# Mutations in a nanobody against a winged helix-turn-helix regulator

The starting design is a 112-residue nanobody (VHH) that sits across helices, strands and a loop of its target, a winged helix-turn-helix transcriptional regulator from Hyphomicrobiales. None of these binders has been made or assayed; all structures and effects on binding are computed.

Target (possibly one domain of the protein): MDCVFKAISDPTRRHLLEQLRASAMTVNQMADHLPISRPAVSQHLRALREAQLVTVQNSGTRRVYMFNDAGFRHLQAWIETFSLRQDPGGGTEPVR

Starting design: EVQLVESGGGLVQAGGSLRLSCVASGITLGLDDMAWYRQPPGNERDWVATIDGGRTNYADSVKGRFTVSRDNAKNTLYLQMNSLEPEDTATYYCWDFDNEIWGQGTLVTVSS

Modelled complex:
Amino acid sequence: MDCVFKAISDPTRRHLLEQLRASAMTVNQMADHLPISRPAVSQHLRALREAQLVTVQNSGTRRVYMFNDAGFRHLQAWIETFSLRQDPGGGTEPVR
Amino acid sequence: EVQLVESGGGLVQAGGSLRLSCVASGITLGLDDMAWYRQPPGNERDWVATIDGGRTNYADSVKGRFTVSRDNAKNTLYLQMNSLEPEDTATYYCWDFDNEIWGQGTLVTVSS
Repeated sequence: MDCVFKAISDPTRRHLLEQLRASAMTVNQMADHLPISRPAVSQHLRALREAQLVTVQNSGTRRVYMFNDAGFRHLQAWIETFSLRQDPGGGTEPVR
Repeated sequence: EVQLVESGGGLVQAGGSLRLSCVASGITLGLDDMAWYRQPPGNERDWVATIDGGRTNYADSVKGRFTVSRDNAKNTLYLQMNSLEPEDTATYYCWDFDNEIWGQGTLVTVSS
């Protein structure tokens, strides 16, 4: 949980997640649209990988990053515990 | 700039050992996801080994004889080559997947 919070606290990392949700990308492709260096992009992606928010696939020398929602599942469940609109009894109709 | 510099190549007799080094500058995290390739004389560049996080993978022809490792404090990737055979003669290159950059290469010659 703390790993995910730290990973998404950075606005650059949130932007990278949005781009990767739209399509799989290489570091060069992500860096082409950002005012930061390729090593800086790689550093952000490492933090996102550790949080299980991205995965990577190698094909020969090509390395492609992809969005992974596994890192959000615990966070999503925790956020749902704060819902103010929860129905009693998990959707069971009330008696009378 | 990201730069990779290989060293440690040379002439060695069959059955011998060498340790290659690849020193990276301009990055720290690029060393986590790196590979060694080799180019035998007159042939294409072949994959040798990959290190991705803490996991390593090896080509079948080198498995059990070669070990890839790294020292993050020295920003250096290593290739320990044991039980060398004449077929291991090649120029050895390190590759950084994210920065898409090769080193200059280091020549290993294994004599019978």

Numbering is sequential along each chain, not by an antibody scheme. The binder's D33 (CDR1) and D52 (CDR2) form salt bridges with target R49 and R63. In CDR3, D98 lies against target V27, S42 and Y65, while W95 and F97 join framework Y37 and W102 around target T61. Binder V2 and I27 rest on target P39. All mutations are in the binder, each variant being built on the best design so far.

Variant 1. The variant with L29->I and D98->E is predicted to bind the target worse. L29, in CDR1, has no stable contact, but D98 hydrogen-bonds to target S42 and Y65 and pairs with R63. The longer glutamate may fit that site poorly, although the variant has no reliable pose to show it.

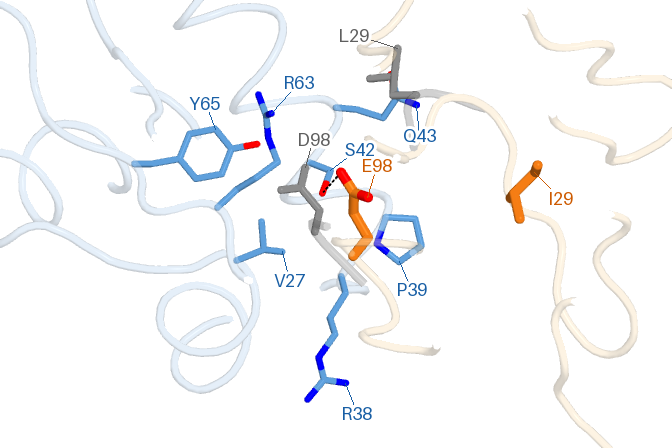
D98->E and L29->I near target S42, R63 and Y65, with old side chains in gray, new ones in orange and target residues in blue. Dashes in these pictures mark polar contacts in a single prediction; some don't hold up in repeat predictions, and the text doesn't count them.

Variant 2. For the L29->N and D98->S variant, the predicted affinity declines. Serine cannot keep the salt bridge from D98 to target R63, and asparagine makes position 29 polar. Placement is again uncertain, and either mutation could be responsible.

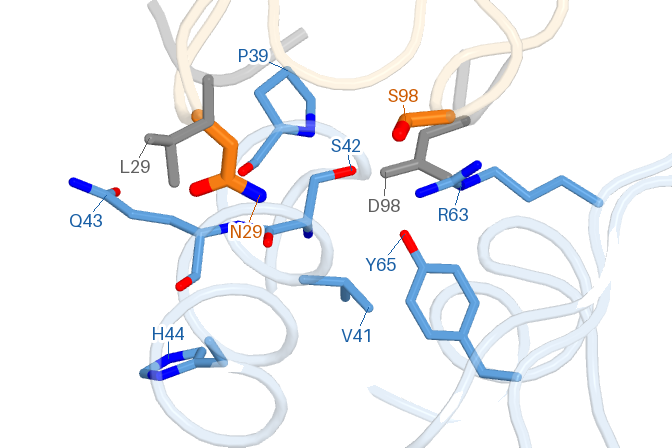
D98->S and L29->N, overlaid on the earlier pose, near target S42, R63 and Y65.

Variant 3. Consider G53->L in CDR2. Relative to the best design so far, the computed affinity is raised. Glycine makes no lasting contact, whereas leucine lies against target R46 and R49 on a helix. Arginine has a hydrocarbon stem beneath its charged tip, and covering those stems probably supplies the gain. L53 is carried forward.

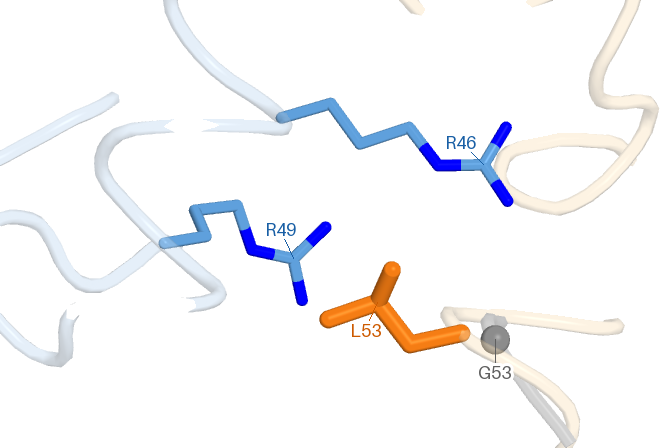
G53->L beside target R46 and R49.

Variant 4. For D32->F with N99->Q, predicted binding is higher. In CDR1, position 32 trades a salt bridge to target R46 for aromatic packing on P39 and S42. In CDR3, N99 has a backbone hydrogen bond to target R38; the longer glutamine lies along R38 and P39 and hydrogen-bonds to S42. The added packing may outweigh the lost charge pair. Both mutations are kept.

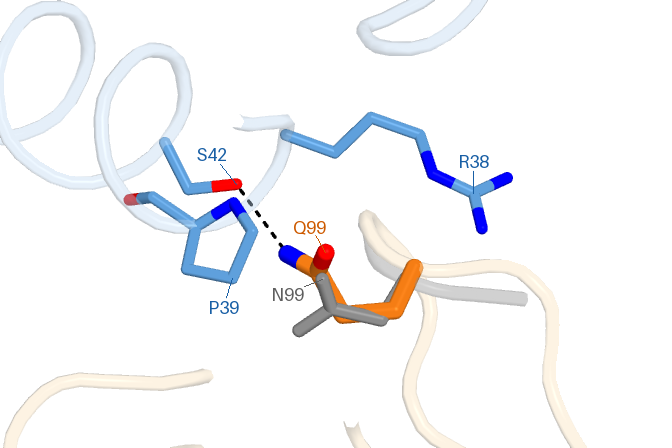
N99->Q beside target R38, P39 and S42.

Variant 5. Next to the best design so far, the variant with L31->D, D98->W and E100->R is expected to bind far worse. Beforehand, the L31 backbone hydrogen-bonds to target R46, D98 holds its polar site, and E100 hydrogen-bonds to target N28. Each mutation alters charge, and with no dependable pose their effects cannot be separated.

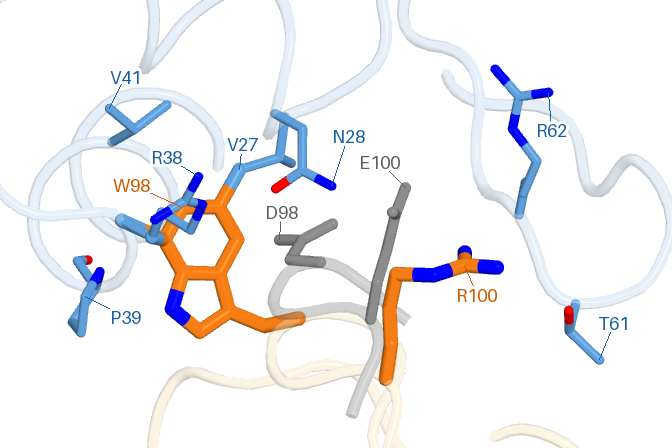
D98->W and E100->R with target V27, N28, R38, P39 and T61.

Variant 6. The N57->E and D98->W variant is predicted to bind the target better. In CDR2, E57 gains a salt bridge to target R63 where asparagine had no stable contact. W98 gives up the aspartate's polar bonds but spreads over target V27, R38, P39 and S42, while its backbone hydrogen-bonds to N28 and R38. The pose shifts: binder D33 loses its salt bridges, T50 meets target N58 and R63, and binder L29 replaces I27 on target P39. Both mutations are retained, so tryptophan at 98 alone is unlikely to explain variant 5.

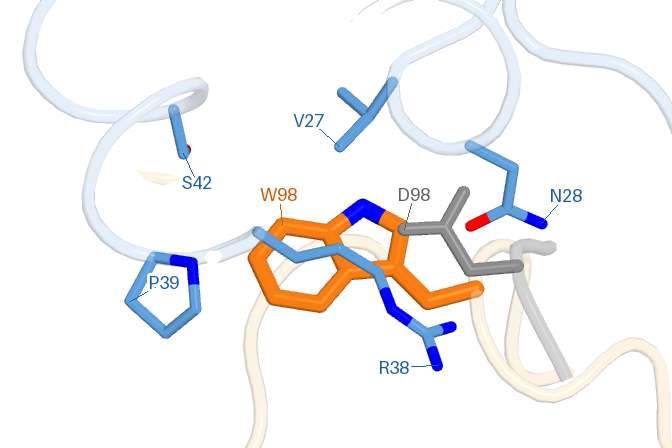
D98->W near target V27, N28, R38, P39 and S42, with the old binder overlaid on the new pose.

Variant 7. For the D52->L variant, the modelled affinity declines sharply. D52 bridges target R49 and R63, and leucine, though similar in shape, has no charge to offer them. The binder no longer settles reliably, which suggests that this acid anchors CDR2.

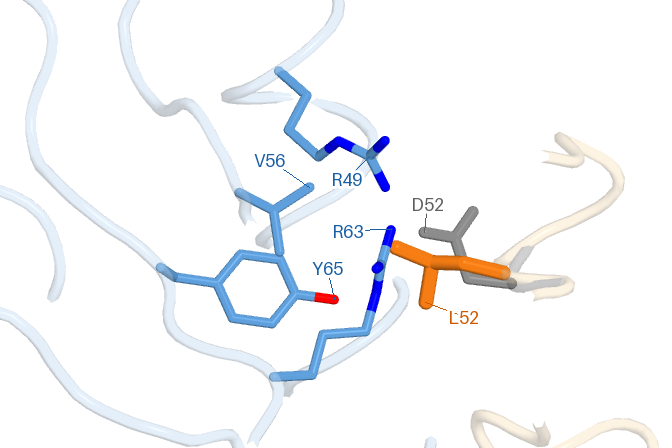
D52->L, overlaid on the earlier pose, near target R49 and R63.

Variant 8. Consider L53->V with E100->T. The predicted affinity is greatly lowered, and the pose is uncertain. L53 now covers target S42, Q43 and R46, while E100 only grazes target N28. The shorter valine may fail to reach the helix, though threonine could also contribute.

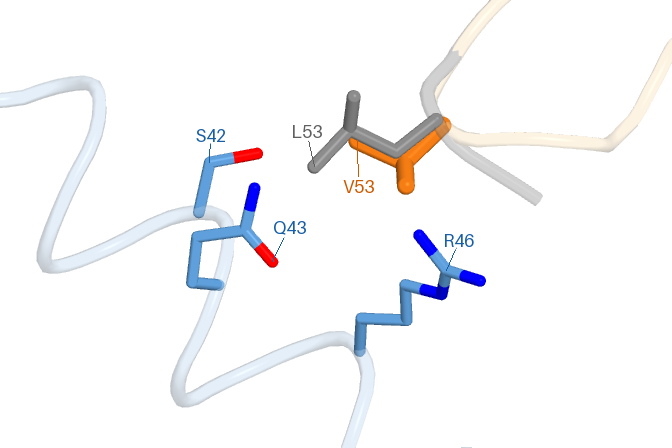
L53->V, overlaid on the earlier pose, near target S42, Q43 and R46.

Variant 9. For D52->E, L53->G and W98->D together, computed binding is much lower. E52 keeps the salt bridges to target R49 and R63 and adds a hydrogen bond to N58. However, G53 scarcely reaches target R46, and D98 returns to S42 and Y65, leaving R38 and P39. The binder shifts and regains some starting contacts. Loss of the leucine and tryptophan surfaces is a plausible cause.

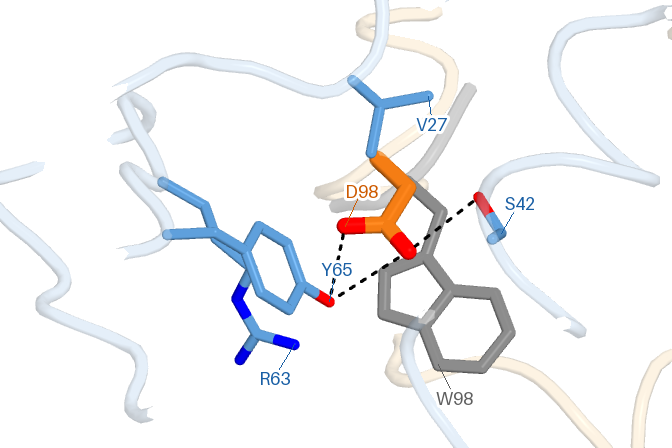
W98->D near target V27, S42, R63 and Y65, with the old binder overlaid on the new pose.

Variant 10. Next to the best design so far, the F32->Y and D52->V variant is predicted to bind far worse. Tyrosine adds a hydroxyl to the ring resting on target P39, and valine removes the charge facing R49 and R63. No clear pose emerges. Given variant 7, the missing acid is the likelier cause.

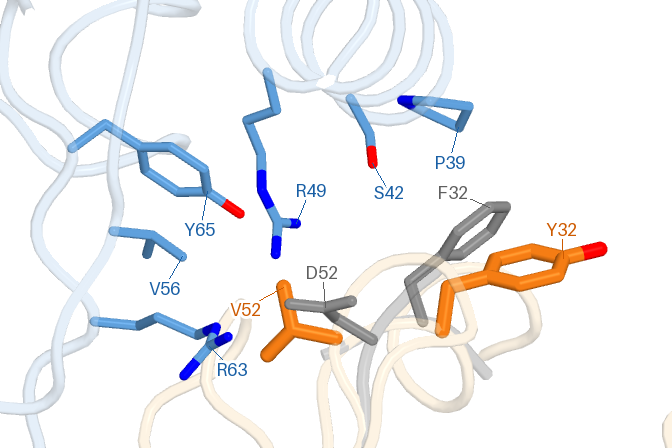
D52->V and F32->Y, overlaid on the earlier pose, near target P39, R49 and R63.

Variant 11. The variant with D33->S and L53->I is expected to bind the target far worse. D33 lies against target R63 and hydrogen-bonds to Y65, which serine may be too short to do. Isoleucine branches nearer the backbone than leucine and may sit poorly on target Q43 and R46. Without a reliable pose, both explanations remain open.

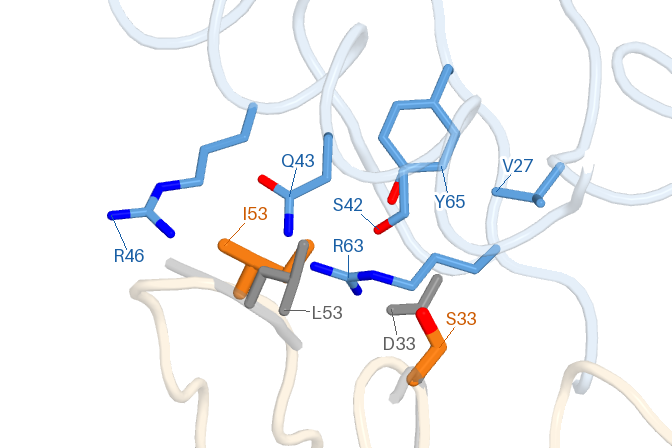
L53->I and D33->S, overlaid on the earlier pose, near target Q43, R46, R63 and Y65.

Variant 12. For the L31->D variant, the predicted affinity declines steeply, and the pose becomes uncertain. L31 has no stable target contact at this stage, so contacts do not explain the result. Leucine may support the shape of CDR1. This mutation could also account for variant 5.

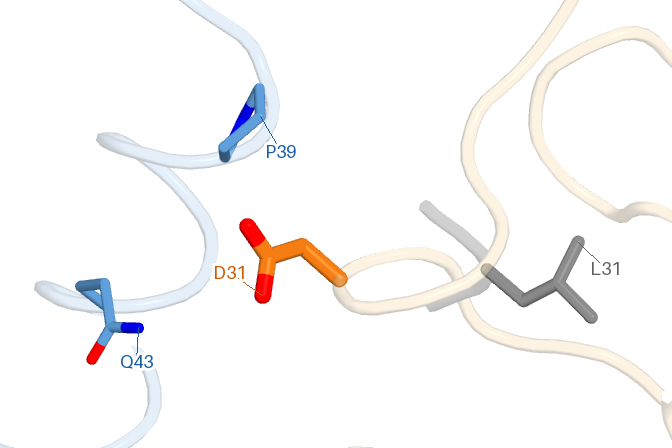
L31->D, overlaid on the earlier pose, near target P39 and Q43.

Variant 13. Consider F32->H, Q99->N and E100->R. Relative to the best design so far, the modelled affinity is raised. E100 only brushes target N28, but arginine reaches the target loop and hydrogen-bonds to both the backbone and side chain of T61. N99 hydrogen-bonds to target R38, which glutamine hardly touches in this pose. These bonds apparently outweigh the loss of packing on target P39 by binder positions 32 and 29. All three mutations are carried forward.

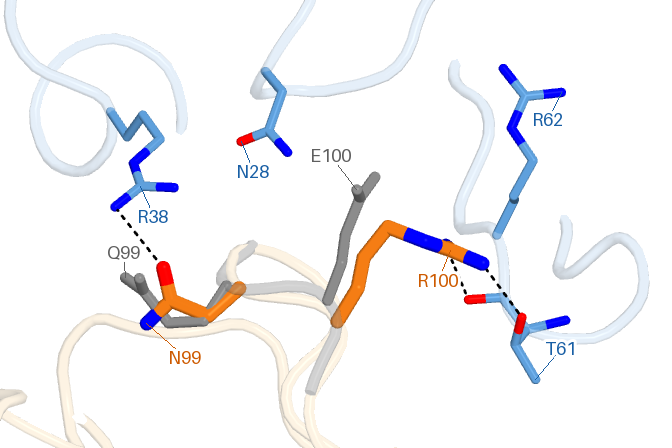
E100->R and Q99->N with target N28, R38, T61 and R62.

Variant 14. For W98->D, predicted binding is much lower. Restoring the original aspartate removes the large ring covering target V27, R38, P39 and S42, and the binder finds no dependable placement. Made alone, this mutation shows how much the current interface relies on tryptophan in the model.

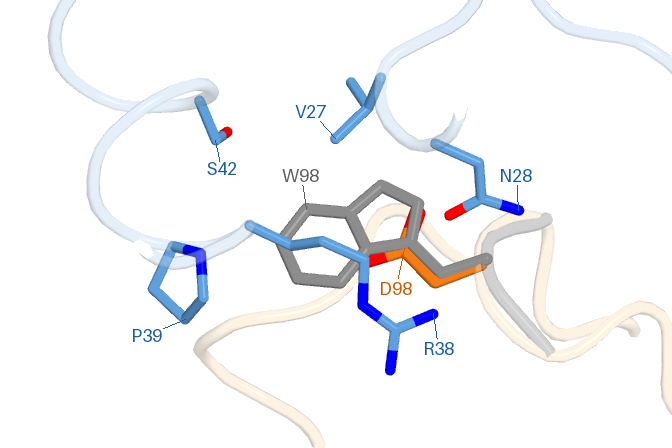
W98->D, overlaid on the earlier pose, near target V27, R38, P39 and S42.

Variant 15. Next to the best design so far, the R55->W variant is computed to bind better. R55, in CDR2, presses a positive charge against target R49. Tryptophan removes that likely repulsion and lies across target R46, R49 and E50, where an aromatic face suits the long side chains. Binder L53 loses contact with target S42, but W55 is kept.

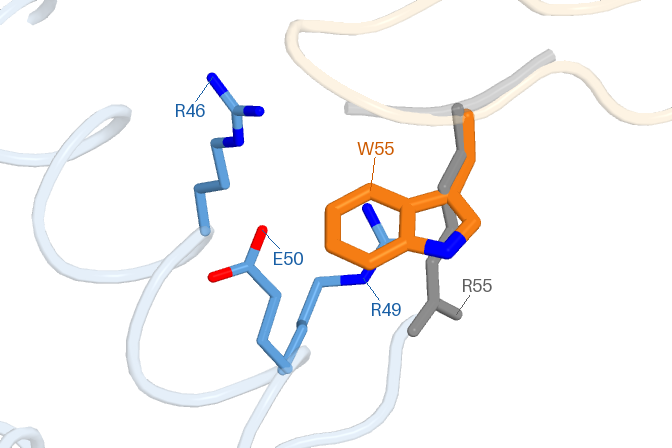
R55->W beside target R46, R49 and E50.

Variant 16. The D33->E and D52->T variant is predicted to bind the target worse. E33 keeps the aspartate's contacts with target R63 and Y65 and adds a salt bridge to R63. T52, however, offers only a hydrogen bond to R63 in place of salt bridges to it and R49. Binder E57 also loses its pairing with target R49, and both W55 and W98 lose some packing. An acid gained at 33 seems not to replace the one at 52.

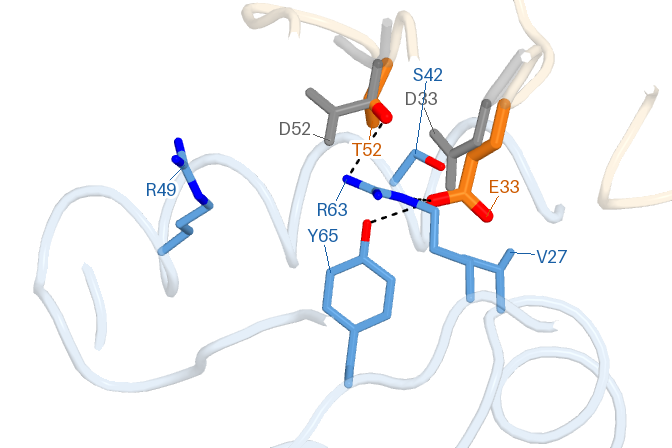
D33->E and D52->T near target R49, R63 and Y65.

Variant 17. For the D52->E and R100->N variant, the expected affinity declines sharply. E52 preserves the salt bridges and hydrogen-bonds to target Y65, but binder D33 loses its hold on Y65 and R63, and binder T50 its bond to target N58. N100 loses the arginine's bonds to target T61. Either the longer acid displacing its neighbors or the released loop could be the cause.

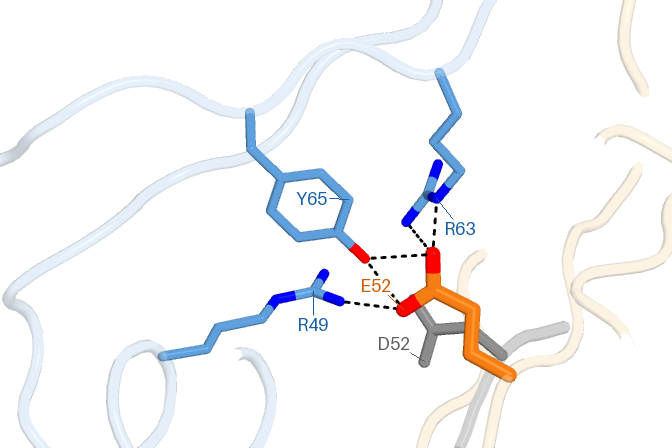
D52->E beside target R49, R63 and Y65.

Variant 18. Consider W95->S in CDR3. The predicted affinity is greatly lowered, with no reliable pose. W95 packs against target T61 and hydrogen-bonds to its backbone. Serine is probably too small for either role and may leave a gap among the surrounding aromatic residues.

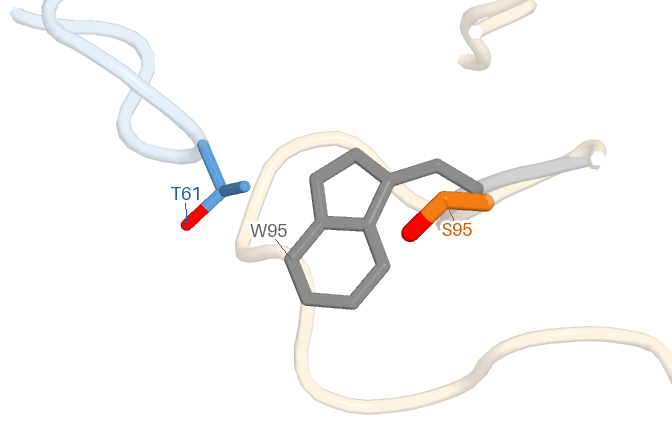
W95->S, overlaid on the earlier pose, near target T61.

Variant 19. For L53->E, computed binding is much lower. Glutamate forms a salt bridge with target R46 but gives up leucine's packing on Q43 and R46. Binder D33 also exchanges its hydrogen bond to target Y65 for a salt bridge to R63. Nonpolar coverage appears to be worth more here than an exposed charge pair.

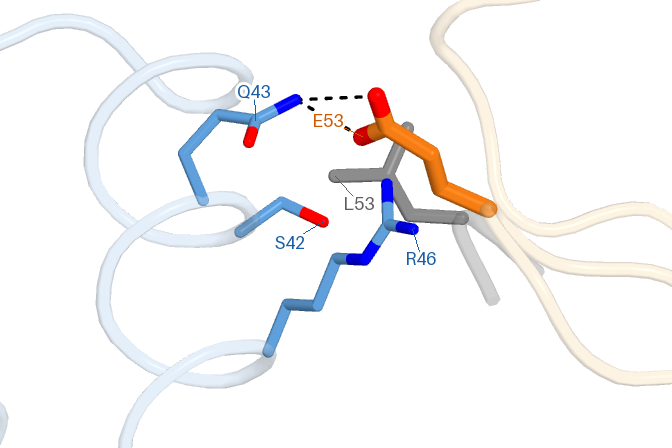
L53->E beside target S42, Q43 and R46.

The best design overall is variant 15, which carries D32->H, G53->L, R55->W, N57->E, D98->W and E100->R. Its interface is modelled with confidence, and it is predicted to bind far better than the starting design.

Final design: EVQLVESGGGLVQAGGSLRLSCVASGITLGLHDMAWYRQPPGNERDWVATIDLGWTEYADSVKGRFTVSRDNAKNTLYLQMNSLEPEDTATYYCWDFWNRIWGQGTLVTVSS

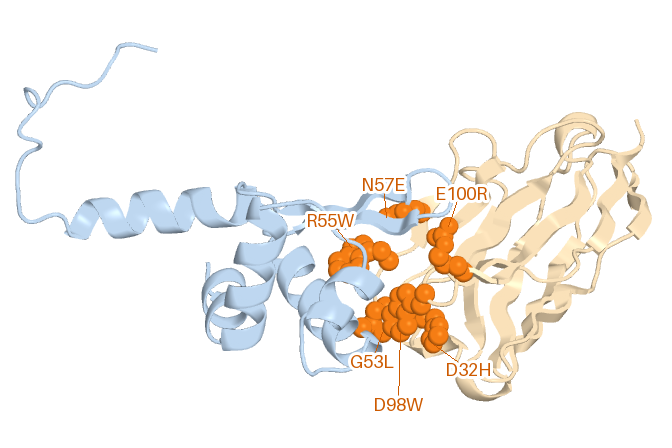
The final complex, with the target in pale blue, the binder in pale orange and side chains that differ from the start as orange spheres.

The predictions favor a binder that offers this target both acids and broad nonpolar surfaces. Target R49 and R63 pair with binder D52 and E57, with D33 alongside; every variant that replaces D52 fares worse. The helix bearing target Q43, R46 and E50 favors leucine at 53 and tryptophan at 55, and the patch around target V27, R38 and P39 favors tryptophan at 98. The target loop at T61 is held by the binder's aromatic Y37, W95, F97 and W102, with hydrogen bonds from R100, although the benefit of R100 is never isolated.

The predictions argue against an uncharged residue at 52, a positive charge at 55, an acid at 31 or 53, and the shrinking of W95 or W98. Although this target surface is rich in arginine, added acids help only in some places, and the models favor keeping good packing over trading it for another salt bridge.